The target was an HMA domain-containing protein from Pseudomonadota.

Target sequence: MQRYKIEDMTCGHCASTVERAIRGVDPTAAIKVDLGTKEVSVETATNRAAIAEALDAAGYKSLPL

Starting nanobody, numbered sequentially along the chain: QVQLQESGGGLVQPGGSLRLSCAASGFTFSRYFMSWVRQAPGEGREWVSDINWDGTNEYYADSVKGRFTIARDNVKNTLYLLMDSLKSDDTAVYYCARPADAAPKHGEYDYWGQGTQVTVSS

Predicted complex (target, then binder):
């Protein structure tokens, strides 16, 4: 389980975009978003750097937790 | 040729319900996130809801959360929006859209339908 804080993820549209970016790297990932805490949880075999790069490319800087 | 065709709009009283449909063709529907976006007269387009490719995650604008439900049928290649507890400020043209894969943040779409009018009048 990988967790990320995404301060710019402020709305449901942001959350959808975050999921779409992660699924671009790992289509099989299990993804849960919590907008209240601005955190995303990802079950994936993909390394953290690749996930963080995909989020950054979509315009969302992330902090691994 | 990608085509998105909305239907199911109409005139409804406040508190009423409608179900919108969007028939998709020309692409592998089940491999894409899909969106509903609406535009009220004289305003910009407002994102309403997204659904991921298999329907396991659904996302809503705060203004419709709890009242609208997005759904998809990947066998029939159809996107739905179930609208309950409609209010006058839900009056808009509703568009089915396919989000762009590589868009920075949100708000970019590869394809749009022609829209279906929803009018909520007291």

All structures and binding effects described here were computed, and none was measured.

## Mutant 1: H106G

H106G, in the binder's CDR3, was predicted to be advantageous and became the baseline. The histidine had rested against target H13 and C14, whereas glycine only grazed target T17 and R20. Elsewhere, binder D50 gained a salt bridge to target R20. Removing the ring may have let the binder settle more favorably against the target helix that carries R20.

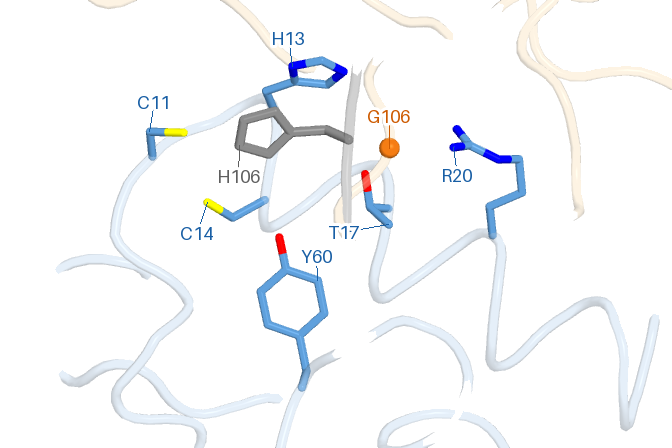
H106G near target H13, C14, T17 and R20, with the old side chain in gray, the new residue in orange and target residues in blue. Throughout, dashed lines are the polar contacts of just the one model drawn; a bond that most other predictions lack is treated as absent in the text.

## Mutant 2: K105Y

The CDR3 edit K105Y left predicted binding about the same and was not kept. Tyrosine gave up the lysine's salt bridge to target D8, but preserved the hydrogen bonds to the backbone of target A58 and G59 and the packing against G59 and Y60. On this baseline, those remaining contacts were apparently enough.

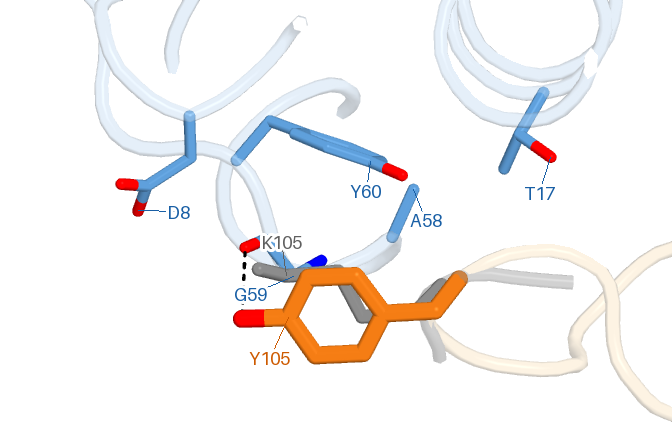
K105Y beside target D8, A58, G59 and Y60.

## Mutant 3: N57K

With N57K in CDR2, predicted binding was weaker, so the baseline stood. Asparagine had hydrogen-bonded to target E19 and to the backbone of target I31, linking a helix and a strand. Lysine still lay against E19 but made neither bond, and binder N52 lost its packing there. A short amide seemed to fit this spot better than a long, flexible side chain, even one opposite in charge to the glutamate.

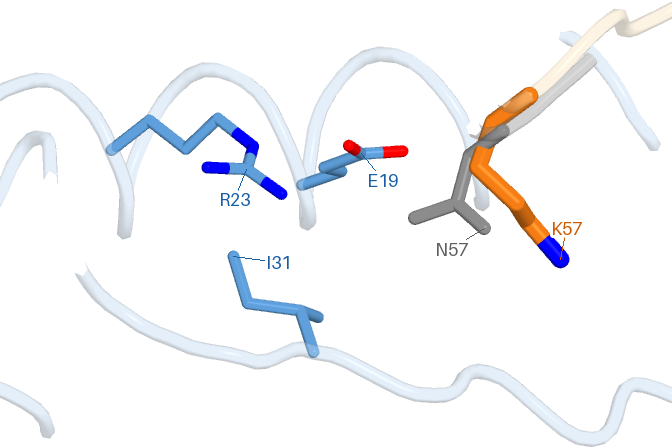
N57K with target E19, R23 and I31.

## Mutant 4: N57F, Y59G, P104I

Combining N57F and Y59G in CDR2 with P104I in CDR3 had a strongly negative predicted effect, and the edits were dropped. No reliable model of the complex emerged, so only the old contacts could be read. Binder Y59 had covered target G12, A15, S16 and E19 and, like binder N57, hydrogen-bonded to E19. Binder P104 had only skimmed target A57, A58 and G59. Neither phenylalanine nor glycine offers a side-chain hydrogen bond, which made the CDR2 edits plausible causes, though this mutant could not separate them from P104I.

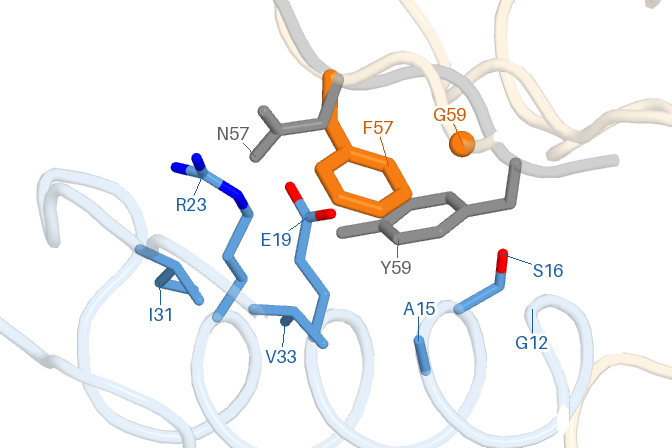
N57F and Y59G with target G12, A15, S16, E19 and I31.

## Mutant 5: N52Q, Y59F, D101G

N52Q and Y59F in CDR2, together with D101G in CDR3, were predicted to be severely damaging and were not carried forward. The binder could not be placed with confidence. Its N52 and Y59 had both hydrogen-bonded to target E19, while its D101 had lightly touched target R20. Lengthening the amide and removing the tyrosine hydroxyl may have disrupted the bonding around E19, but no single edit could be blamed.

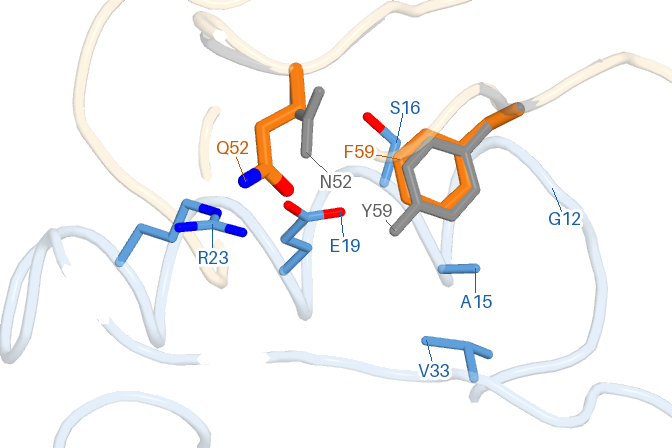
Y59F and N52Q near target A15, S16 and E19, with the mutant laid onto the earlier design's pose.

## Mutant 6: W53T, D101Y, E108D

Predicted binding was stronger with W53T in CDR2 plus D101Y and E108D in CDR3, and all three entered the baseline. Threonine lost the tryptophan's packing against target R23 and P27 and made no lasting contact of its own. Tyrosine at binder position 101 exchanged a marginal contact with target R20 for packing against target G24. Neither acid at binder position 108 engaged the target steadily. The contacts did not reveal which edit helped, but the large ring of W53 was evidently dispensable.

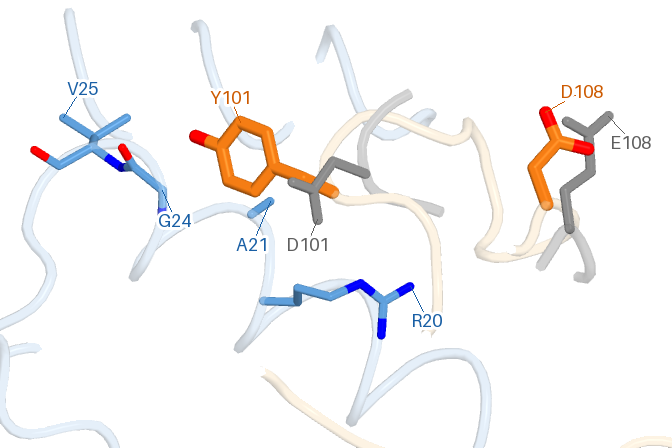
D101Y and E108D with target R20, A21, G24 and V25.

## Mutant 7: Y101D

Y101D restored the original CDR3 aspartate, and the predicted effect was positive, making this the new baseline. Packing against target G24 gave way to a faint contact with target R20, and binder A100 lost its backbone hydrogen bond to that arginine. These changes did not explain the gain, although an acid near R20 may have been electrostatically favorable. The reversal also implied that the previous improvement came from W53T, E108D or both.

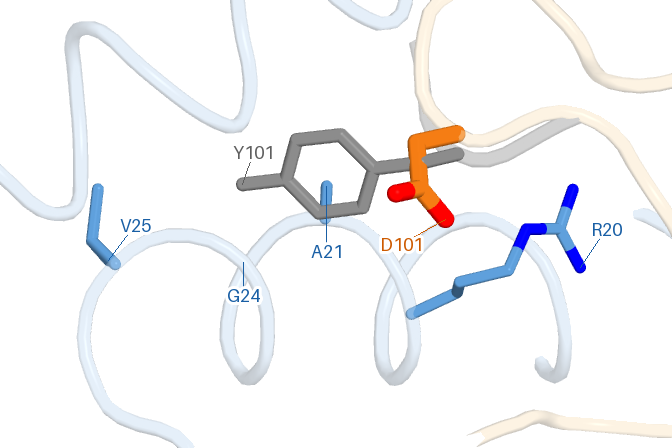
Y101D beside target R20, A21 and G24.

## Mutant 8: A100G

A100G in CDR3 gave stronger predicted binding and was adopted into the baseline. Where alanine had only brushed target R20, glycine hydrogen-bonded to it through the backbone. The arginine also changed salt-bridge partners, from binder D50 to binder D101. Alanine had made the same backbone bond in earlier designs, so glycine was not required for it, but its flexibility may have let the loop fit around R20 with less strain.

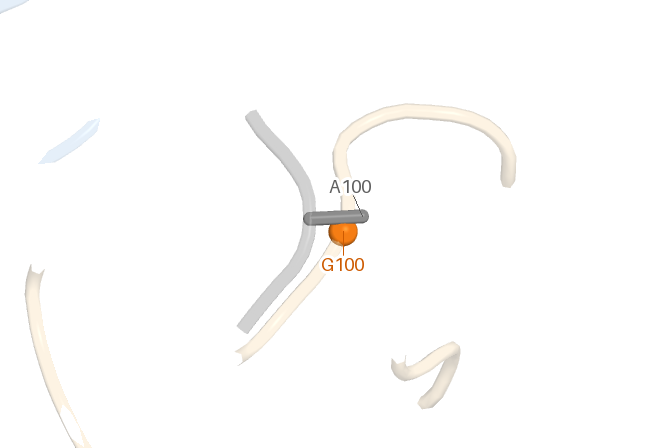
A100G, with no target residue close enough to be drawn.

## Mutant 9: K105Y

K105Y, repeated on the newer baseline, was predicted to be highly damaging and was rejected. Lysine had packed against target D8, G59 and Y60, with a salt bridge to D8 and a backbone-to-backbone hydrogen bond with target A58. Tyrosine lost these and lay against target A21 and A58 instead. The salt bridge of target R20 moved from binder D101 back to D50, and binder Y59 picked up contact with target V33.

In mutant 2, the same edit had kept its hold on the target's G59 and Y60 loop. The intervening edits may have changed how CDR3 sat, leaving it less able to accommodate the ring there.

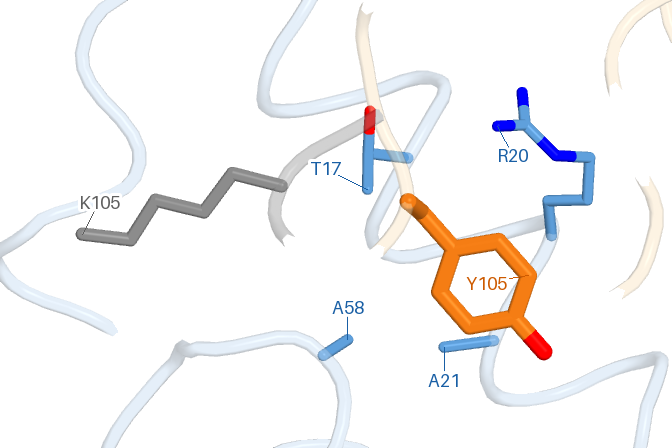
K105Y near target T17, R20, A21 and A58, with the old binder laid onto the new pose.

## Mutant 10: P99W

Predicted binding was much weaker with P99W in CDR3, and proline stayed. It had packed only against target R20, whereas tryptophan also reached target H13, S16 and T17, and binder D50 gained a hydrogen bond to H13. However, binder Y59 lost its packing against target E19, and the salt bridges from binder D101 to target R20 and from binder K105 to target D8 disappeared. The bulky ring probably won its local contacts by displacing the rest of the interface.

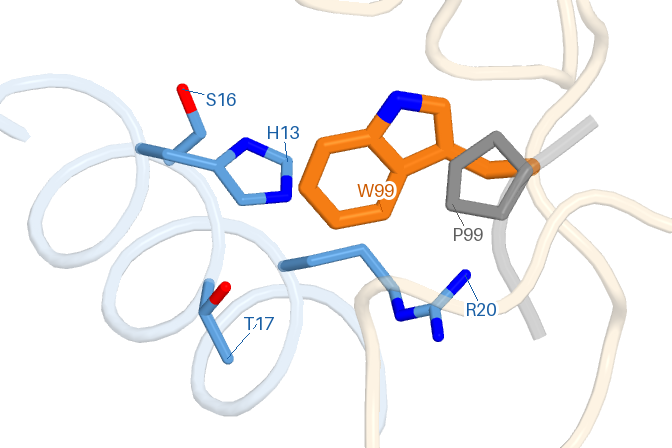
P99W with target H13, S16, T17 and R20.

## Mutant 11: P99F

P99F put a smaller aromatic at the same position, with a strongly negative predicted effect that left the baseline unchanged. Phenylalanine contacted target H13 as well as R20. As with tryptophan, binder D50 bonded to target H13, while binder Y59 lost its packing against target E19 and binder D101 and K105 lost their salt bridges. The shared pattern suggested that this position needed proline's compactness, its backbone rigidity or both.

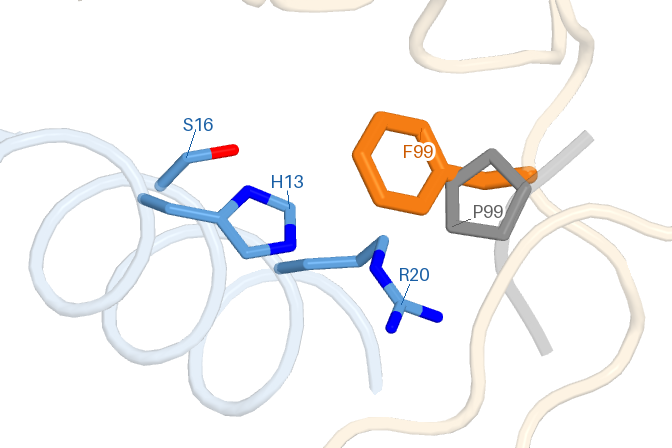
P99F beside target H13, S16 and R20.

## Mutant 12: F33M, N57Y, K105S

F33M, N57Y and K105S, one in each CDR, made predicted binding far weaker and were discarded. The modelled complex was too uncertain to show new contacts. In the baseline, the ring of binder F33 had lain across target E19, R20 and R23. The mutant replaced that ring, the amide that bonded to target E19 and I31, and the charge that paired with target D8. Any of these losses could have contributed.

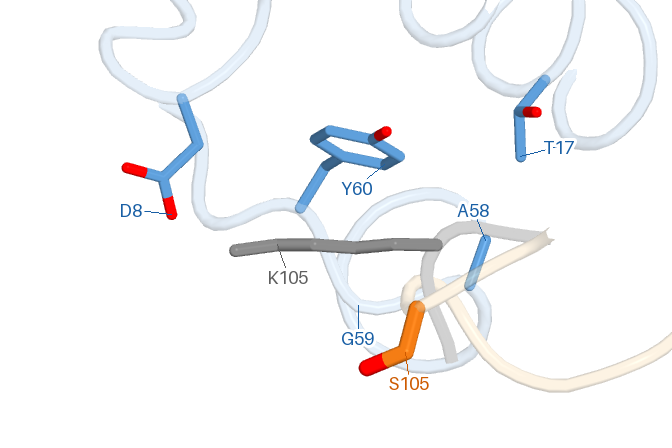
K105S near target D8, A58, G59 and Y60, with the mutant laid onto the earlier design's pose.

## Mutant 13: P104D

P104D in CDR3 was predicted to be tolerated, with no clear gain, so the baseline was retained. Proline had grazed target A58 and G59, and aspartate was similarly peripheral, near target A57 and A58. Binder A102 gained packing against target A21, while binder D101 lost its salt bridge to target R20. Either these changes offset each other or that bridge contributed little by itself.

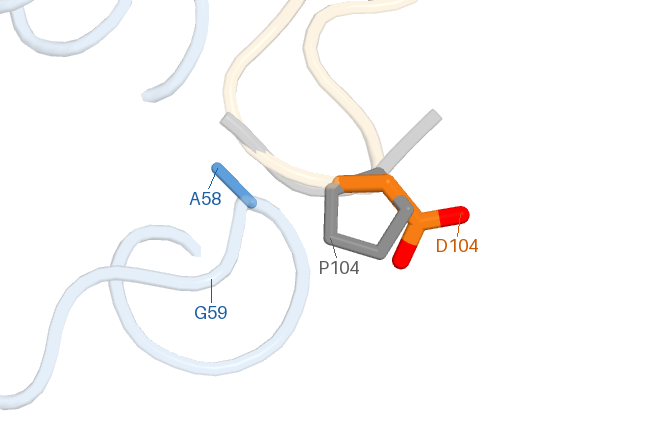
P104D with target A58 and G59.

## Mutant 14: Y59S

On its own, Y59S in CDR2 had a large negative predicted effect and was not kept. No trustworthy binding orientation was found. Serine retains a hydroxyl, but was probably too short to bond to target E19 or to cover target G12, A15 and S16 as tyrosine had. Such small residues leave a shallow patch on a helix, which suits a flat ring. The result also suggested that losing this tyrosine could have been enough to account for mutant 4.

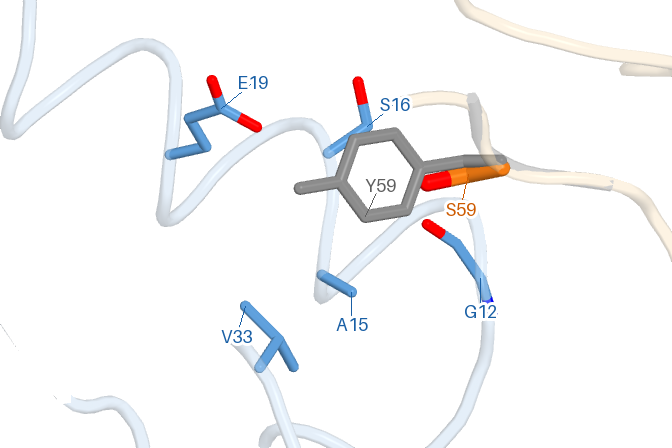
Y59S near target G12, A15, S16 and E19, with the mutant laid onto the earlier design's pose.

## Mutant 15: D50S, T53R, G107D

The combination of D50S and T53R in CDR2 with G107D in CDR3 was predicted to be very damaging, and the baseline held. Again there was no dependable structure of the complex. Binder D50 had packed against target S16 and hydrogen-bonded to it, while binder T53 and G107 had made only glancing contact with target R23 and H13, respectively. A lost bond to S16, charge repulsion near R23 and crowding in place of the glycine were all possible, and none was tested alone.

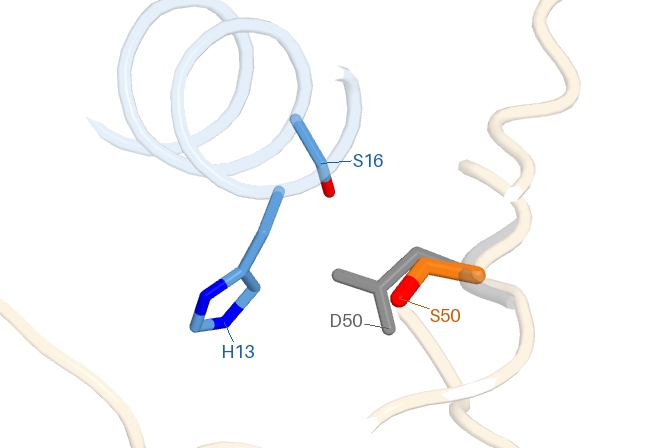
D50S near target H13 and S16, with the mutant laid onto the earlier design's pose.

## Mutant 16: P99F, G100A, D101Y

With the adjacent CDR3 edits P99F, G100A and D101Y, predicted binding was much weaker, and none was retained. Alanine kept the backbone hydrogen bond to target R20, but tyrosine could not keep the salt bridge. Phenylalanine again packed against target H13 and R20, binder D50 and D108 gained hydrogen bonds to H13, and binder Y59 lost its packing against target E19. The resemblance to mutant 11 suggested that P99F was sufficient for the loss, although mutants 7 and 8 had also disfavored the other two residues.

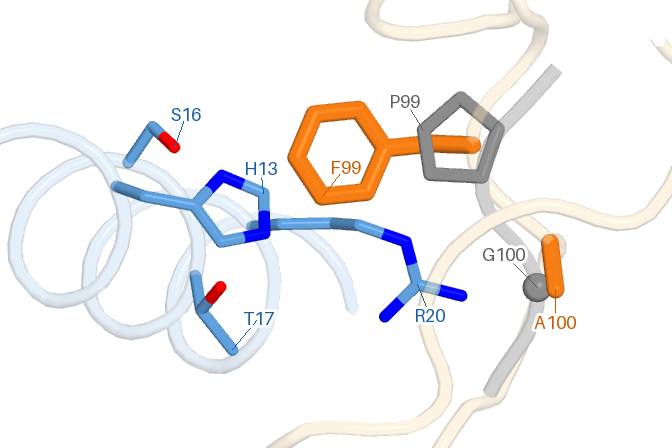
P99F and G100A with target H13, S16, T17 and R20.

## The resulting design

The best design overall was mutant 8, which carried W53T, A100G, H106G and E108D. Its predicted binding was far stronger than that of the starting nanobody, and its interface was modelled with confidence.

Final sequence: QVQLQESGGGLVQPGGSLRLSCAASGFTFSRYFMSWVRQAPGEGREWVSDINTDGTNEYYADSVKGRFTIARDNVKNTLYLLMDSLKSDDTAVYYCARPGDAAPKGGDYDYWGQGTQVTVSS

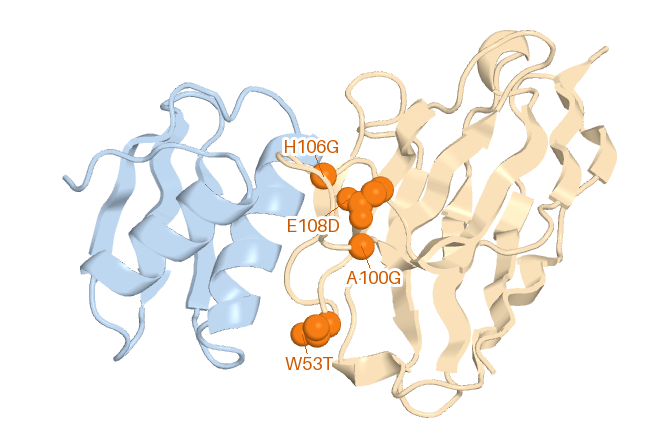
The whole final complex, with the target in pale blue, the binder in pale orange and the side chains that differ from the start as orange spheres.

## What the predictions favored

The predictions favored a binder built around the target helix running from G12 to R23. Target E19 took hydrogen bonds from neutral donors, namely the short amides of binder N52 and N57 and the hydroxyl of binder Y59, whose ring also covered the small residues nearby. Single edits supported keeping N57 and Y59. Aromatic binder F33 lay over target E19, R20 and R23, framework W47 covered target G12 and H13, and binder D50 bonded to target S16, though none of these was edited alone.

In CDR3, the preferred arrangement at target R20 was a compact P99, a flexible G100 and an acidic D101. Binder K105 reached target D8 and the A58 to Y60 segment, and glycine was preferred to histidine at binder position 106. Binder position 53 did not need a large ring, and position 104 accepted an acid.

The predictions argued against aromatics at binder position 99, a small side chain at 59 and lysine at 57. Tyrosine at 105 was risky, since its effect depended on the rest of the design. Extra local packing was not favored when it came at the expense of established contacts with target E19, R20 and D8.